# Designing a nanobody against EmrR

The target is EmrR, a transcriptional regulator of the MarR/EmrR family.

Target sequence: MNQMDIKLNKMQLIHLGNICKKGWGGYSKPSDDLEEMVKNGLLEKTAGPFGDVVYRPTDAGRSYINALPI

Starting nanobody, numbered sequentially along the chain: QVQLQESGGGLVQAGGSLRLSCAASGRTFSRLIIGWFRQAPGKEREFVTAISTSGGSTNYADSVKGRFTISRDNAKNTAYLQMNSLKPEDTAVYYCAGRIVLSSGDRPVDYYWGQGTQVTVSS

Co-folded model of the target and the binder:
């Protein structure tokens, strides 16, 4: 699937941007927005400390953010 | 930024007790969930216990429940781990960790880790 065929909502763009900026993101619970990006191959997840879920960008996720128009 | 520093580790006989301290620098200690983790040689780091920002809620790994007690003193920017009835299998490096409590789920959390303190329990 071409990464630019994936349409993210406003909250998903905020999440992906924050995760890409830091390199990872820990969250107290999964959300549908974050989990959809895992399903679409933009993020991957692991278990984190304190029972959190940790998301990291894939190459596709970083490319998605970098390809957005100004 | 927060820096965490553990102290109180050492060598102790089985059945003995130790008290670990986790001192924080910076102004955000009261906003942190504080946890203790440990790592034995050749094993992955494991959760031991955590305490809420106010101290009103605690959680313990089954392996330490009834023997270990976490507490905190927000006025002194310090958390404590009282370890009683120590066993050789409690031997590990103990890490203090902080997790900042956020009011919103749209930003990733921040974690802060100490450098660790060695606890060795001999039989």
């Amino acid at each position: 699937m071409n990464q630019m065929d994936i349409k993210l909502n406003k909250m998903q763009l905020i999440h992906l941007g924050n995760i890409c900026k830091k390199g990872w993101g820990g969250y107290s619970k999964p959300s549908d927005d974050l989990e959809e990006m895992v399903k679409n191959g933009l993020l991957e997840k692991t278990a984190g400390p304190f029972g959190d879920v940790v998301y990291r960008p894939t190459d596709a996720g970083r490319s998605y953010i970098n390809a957005l128009p100004i | 930024q927060v820096q965490l520093q553990e102290s109180g580790g050492g060598l102790v006989q089985a059945g003995g007790s130790l008290r670990l301290s986790c001192a924080a620098s910076g102004r955000t200690f009261s906003r942190l969930i504080i946890g203790w983790f440990r790592q034995a040689p050749g094993k992955e780091r494991e959760f031991v216990t955590a305490i809420s920002t106010s101290g009103g809620s605690t959680n313990y790994a089954d392996s330490v429940k009834g023997r270990f007690t976490i507490s905190r003193d927000n006025a002194k920017n310090t958390a404590y781990l009282q370890m009683n009835s120590l066993k050789p299998e409690d031997t590990a490096v103990y890490y203090c960790a902080g997790r900042i409590v956020l009011s919103s789920g749209d930003r990733p959390v921040d974690y802060y880790w100490g450098q660790g303190t060695q606890v060795t329990v001999s039989s």

All structures and binding outcomes here are computed predictions, not measurements.

## CDR3 along the target's surface

The first design, V109S, ranks far worse than the start. The nanobody's Val109, in CDR3, rests against the target's Gly26 and hydrogen-bonds through its backbone to Gly26 and Lys22. With serine, no reliable complex is predicted. Serine could make the same backbone bonds, so valine's nonpolar, strand-favoring side chain probably helps hold them in place.

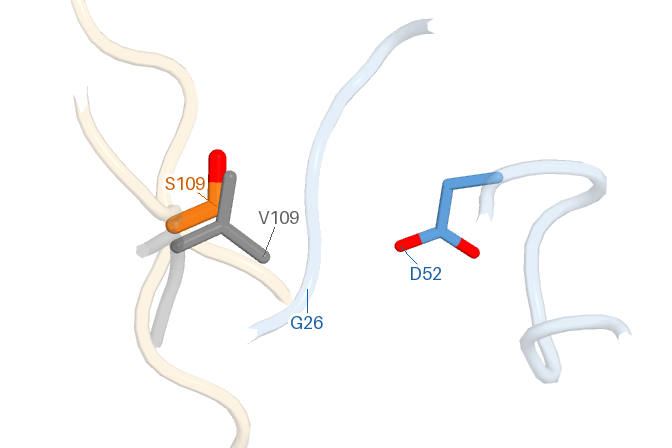
V109S beside the target's Gly26 and Asp52, with the old side chain gray, the new one orange and target residues blue. Throughout, dashed lines are the polar contacts of just the one model drawn; a bond that most other predictions lack is treated as absent in the text.

With A97G+R107G, computed binding goes up, making this the running best. Both substitutions are in CDR3. Ala97 sits against the target's Phe50, which glycine only grazes, while position 107 makes little contact before or after. Nearby, the nanobody's Asp106 gains a salt bridge to the target's Lys29 and loses its bond to Asn18, and Pro108 leaves Asn18 and Gly25. Added flexibility may let the loop resettle, though neither substitution can be credited alone.

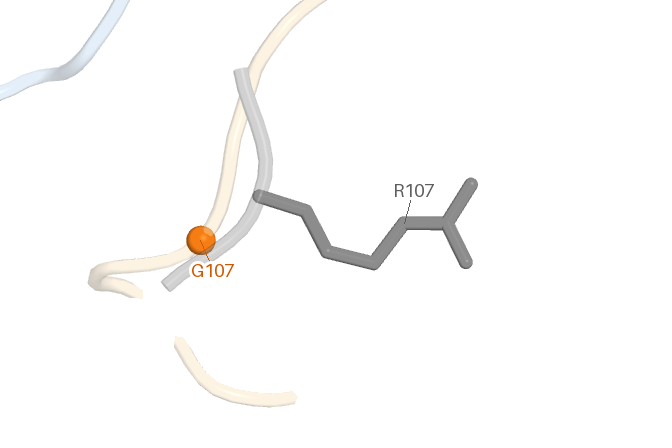
R107G, with the old binder laid onto the new pose and no target residue close enough to draw.

## Around the target's Phe50 and Asp52

G105D+Y111L is predicted to be severely damaging. In CDR3, Gly105 has no lasting contact, but Tyr111 lies against the target's Trp24, Pro49, Phe50 and Asp52 and hydrogen-bonds to Asp52. The variant has no dependable binding pose. Leucine lacks both ring and hydroxyl, making it the likelier cause, although the new aspartate could contribute.

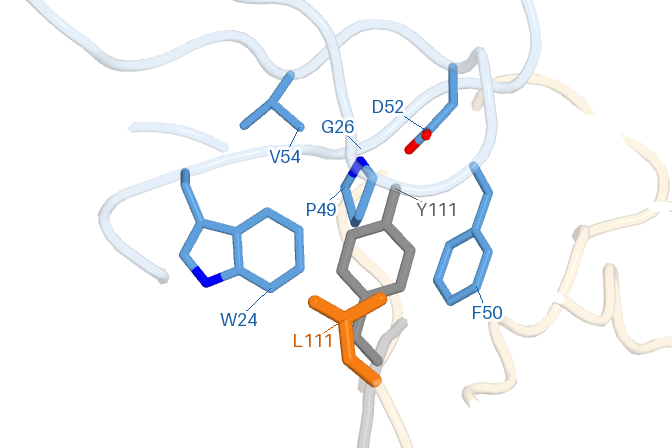
Y111L among the target's Trp24, Pro49, Phe50 and Asp52.

Y111A also ranks far below the running best. Alanine cannot span the surface that tyrosine covers or bond to the target's Asp52, and no convincing complex emerges. This single substitution shows that the predicted interface depends on the Tyr111 side chain.

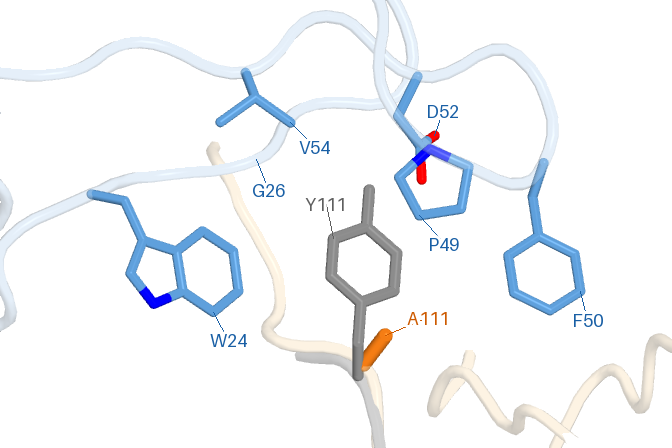
Y111A laid onto the earlier design's pose, near the target's Trp24, Pro49, Phe50 and Asp52.

I33H+R99H is expected to reduce affinity sharply. Ile33 in CDR1 and Arg99 in CDR3 both press against the target's Phe50, and Arg99 forms a salt bridge with Asp52. The double histidine variant finds no reliable pose. Histidine is more polar than isoleucine, and shorter than arginine and mostly uncharged, so either change could be responsible.

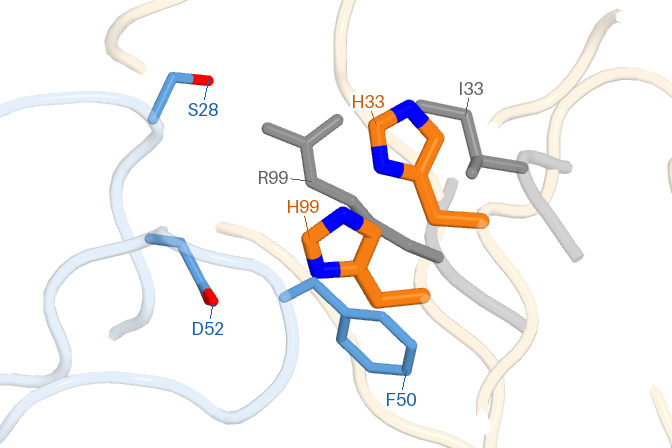
R99H and I33H with the target's Ser28, Phe50 and Asp52.

## The flanks of the interface

For G107D, computed binding goes down. Like glycine, aspartate only brushes the target's Gly26 and Tyr27, but the neighboring Asp106 loses its salt bridge to the target's Lys29. A second acid beside Asp106 may unsettle this stretch of CDR3.

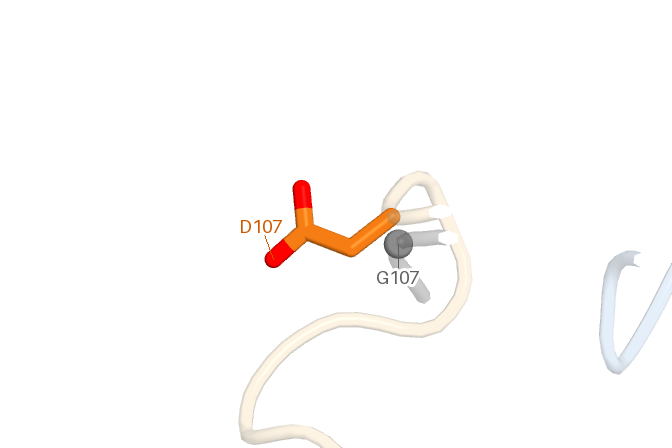
G107D, with no target residue close enough to draw.

A50W is predicted to impair binding. The nanobody's Ala50, in CDR2, touches the target's Phe50, and so does tryptophan, without gaining another partner. The contacts do not explain the decline, though the large ring may crowd the site.

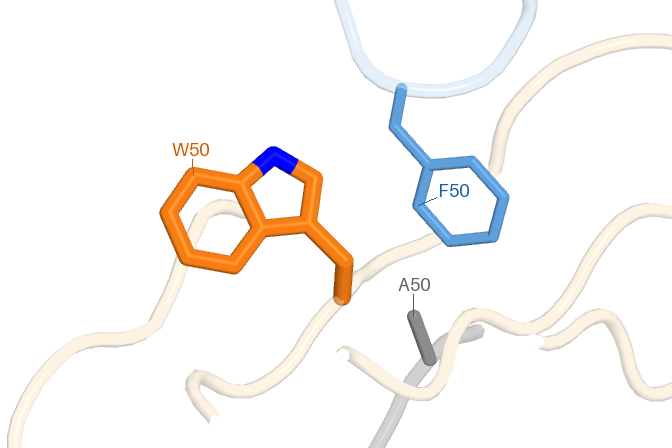
A50W next to the target's Phe50.

S104P+D110E ranks worse than the running best. Position 104 in CDR3 makes no persistent contact as serine or proline, and glutamate at 110 keeps aspartate's salt bridge to the target's Lys22. With those contacts unchanged, the cause is unclear. Proline might restrict the loop, or the longer acid might fit differently.

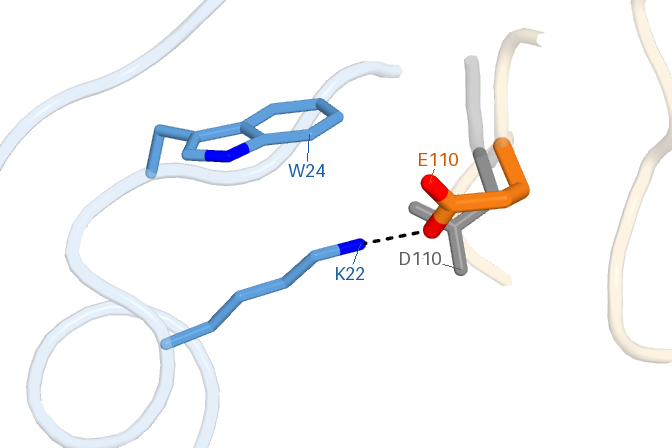
D110E with the target's Lys22 and Trp24.

## The base of CDR3 and its neighbors

Computed binding drops steeply with G98R+Y111L. The nanobody's Gly98 only skims the target's Phe50, and arginine adds considerable bulk there. Leucine again removes the tyrosine's ring and its bond to the target's Asp52, and no trustworthy pose remains. Losing Tyr111 could be enough, so this says little about arginine.

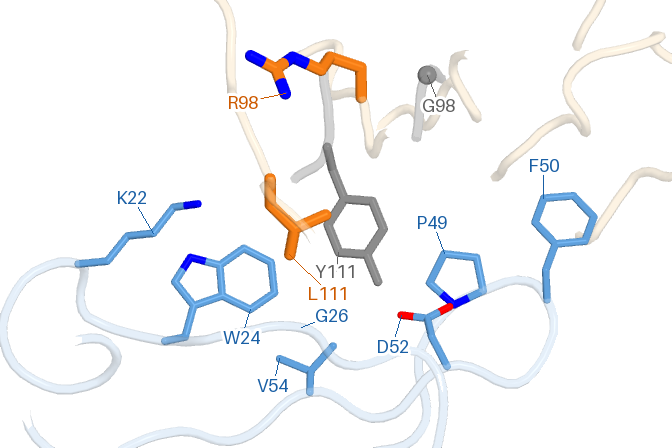
Y111L and G98R with the target's Lys22, Trp24, Pro49, Phe50 and Asp52.

D110E alone is predicted to improve binding and becomes the running best. The salt bridge to the target's Lys22 persists, while Asp106 gains backbone hydrogen bonds with the target's Ser28 and Val109 reaches its Asp52. The nanobody's Ala50 loses touch with Phe50. The longer acid may let CDR3 shift while holding its charged partner. By inference, proline was the liability in S104P+D110E.

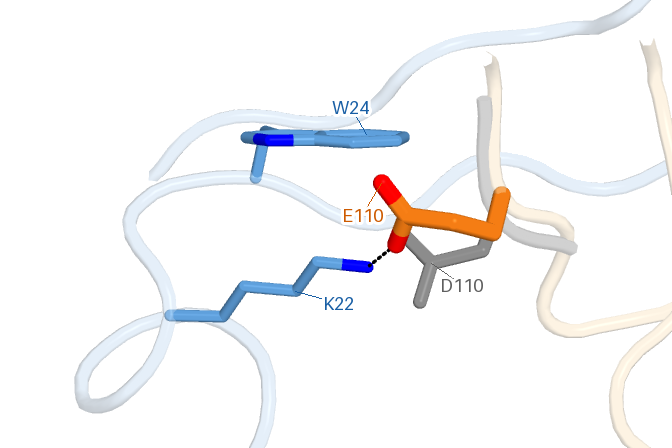
D110E beside the target's Lys22 and Trp24.

V101L+P108K ranks better still and is carried forward. In CDR3, Val101 has no regular contact, whereas leucine just reaches the target's Ser28. Lysine lies against the target's Tyr27, as proline did. The hydrogen bonds to Ser28 pass from Asp106 to the backbone of Gly107, and Val109 adds contact with Tyr27. Removing proline's constraint may help the loop align with the target's strand, but the two substitutions are not separated.

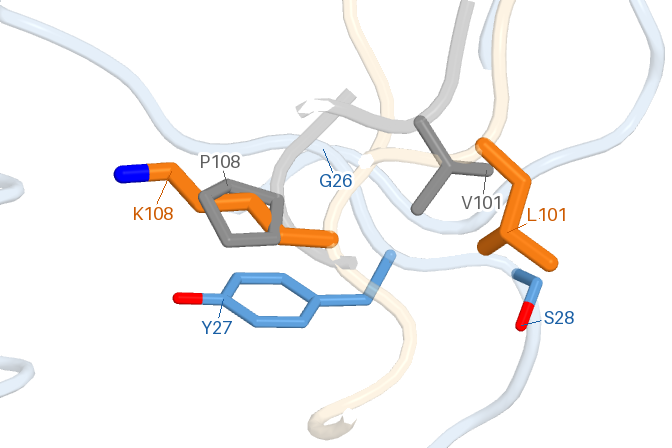
P108K and V101L with the target's Gly26, Tyr27 and Ser28.

G97S+Y111R is expected to reduce affinity greatly. Serine adds a polar group where Gly97 lightly touches the target's Phe50. Arginine could in principle pair with the target's Asp52, yet no credible complex forms. It is probably a poor match for the nonpolar surface that Tyr111 covers, though serine's share is unknown.

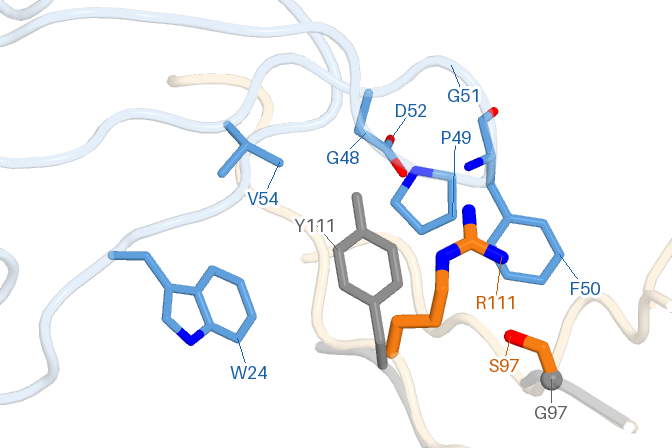
Y111R and G97S laid onto the earlier design's pose, near the target's Trp24, Pro49, Phe50 and Asp52.

G35I ranks far worse than the running best. Gly35 in CDR1 scarcely meets the target's Phe50, and isoleucine makes fuller contact. However, the framework's Phe37 loses the target's Pro49 and Phe50, and the framework's Trp113 loses Pro49. The added bulk seems to keep that target loop from seating, so a contact gained locally costs others nearby.

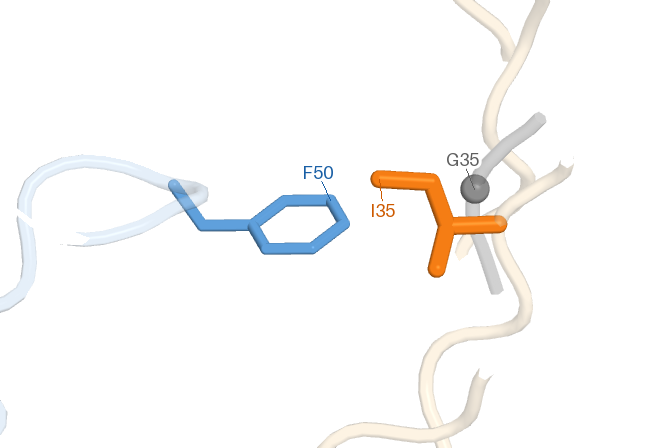
G35I against the target's Phe50.

## The CDR3 backbone and its surrounding side chains

G107E+Y111M is predicted to impair binding heavily. Gly107 bonds through its backbone to the target's Ser28, and Tyr111 covers the patch from Trp24 to Asp52. The variant yields no reliable pose. Methionine is nonpolar but supplies neither a flat ring nor a hydroxyl, which fits the other Tyr111 results. Glutamate may add to the loss.

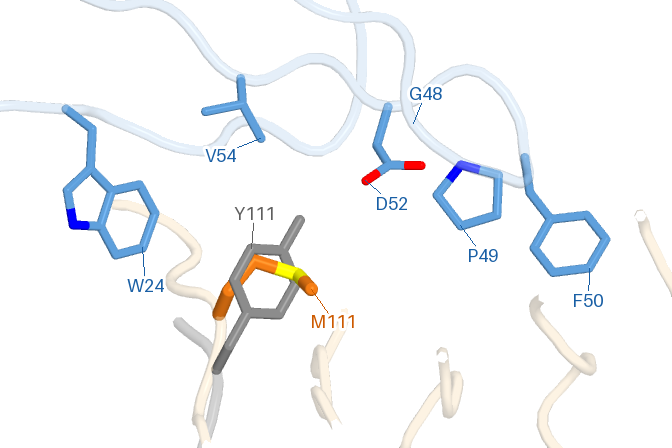
Y111M among the target's Trp24, Pro49, Phe50 and Asp52.

With R99Y+G107N, computed binding falls a long way. Tyrosine cannot replace Arg99's salt bridge to the target's Asp52, and asparagine alters the residue bonded to Ser28. No dependable complex is predicted. Both designs that remove Arg99 fare badly, which suggests its charge matters, but each has another substitution.

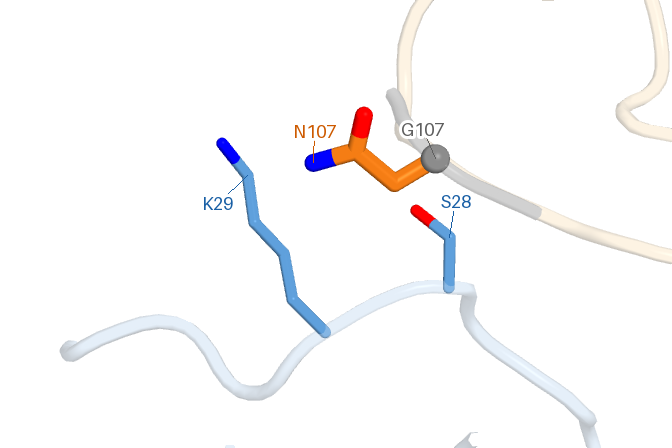
G107N near the target's Ser28 and Lys29.

G107Q+E110D is predicted to be tolerated, ranking about level, and the running best stays. Glutamine keeps the backbone pairing with the target's Ser28, adds its own hydrogen bond there in place of one from glycine, and leans on Lys29. Aspartate retains the bridge to the target's Lys22 but lacks glutamate's present contact with Trp24. A gain and a loss may cancel. Either way, position 107 need not be glycine.

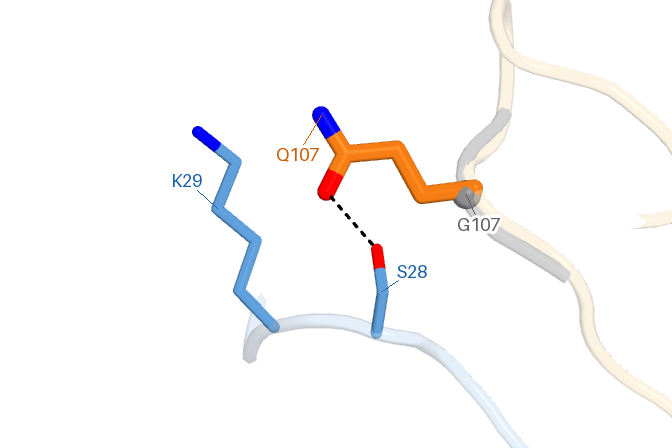
G107Q with the target's Ser28 and Lys29.

V109N ranks far worse. By now Val109 pairs its backbone with the target's Gly26 and nestles against Gly26, Tyr27, Ser28 and Asp52. Asparagine is similar in size but polar, and gives no convincing pose. Together with V109S, this points to a need for valine's nonpolar, branched shape.

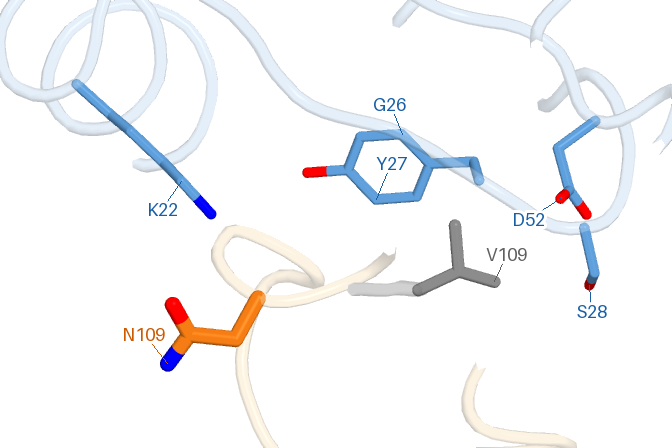
V109N laid onto the earlier design's pose, near the target's Gly26, Tyr27, Ser28 and Asp52.

## What the target wants from a binder

The best design overall carries A97G+V101L+R107G+P108K+D110E. It ranks far better than the start, and its predicted interface is moderately confident.

Final sequence: QVQLQESGGGLVQAGGSLRLSCAASGRTFSRLIIGWFRQAPGKEREFVTAISTSGGSTNYADSVKGRFTISRDNAKNTAYLQMNSLKPEDTAVYYCGGRILLSSGDGKVEYYWGQGTQVTVSS

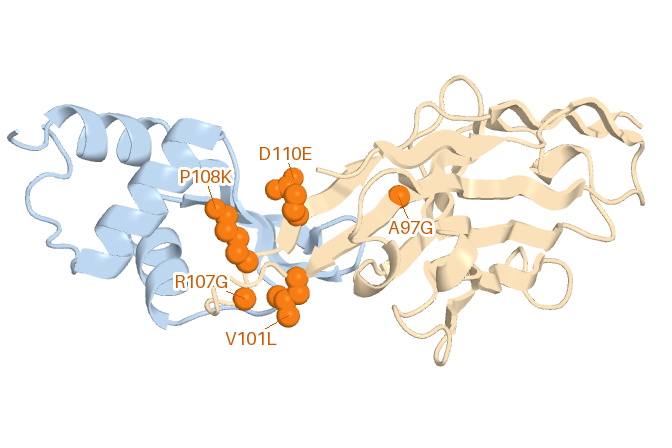
The whole final complex, with the target pale blue, the binder pale orange and side chains that differ from the start as orange spheres.

The predictions favor a CDR3 whose backbone pairs with the target's Gly26 and Ser28 through positions 109 and 107. The clearest side-chain preferences are nonpolar valine at 109 and tyrosine at 111, whose ring covers the target's Trp24, Pro49 and Phe50 while its hydroxyl can bond to Asp52. Charges are best matched, with Arg99 facing the target's Asp52 and an acid at 110, preferably glutamate, facing Lys22. Lysine at 108 is accommodated against the target's Tyr27.

The target's Pro49 and Phe50 appear to want a roomy, nonpolar cradle, formed by the nanobody's Ile33, Phe37 and Trp113, with small residues at 35 and 50. The predictions disfavor bulk at those small positions, polar residues at 109, replacing Tyr111, aspartate at 107 and probably proline at 104.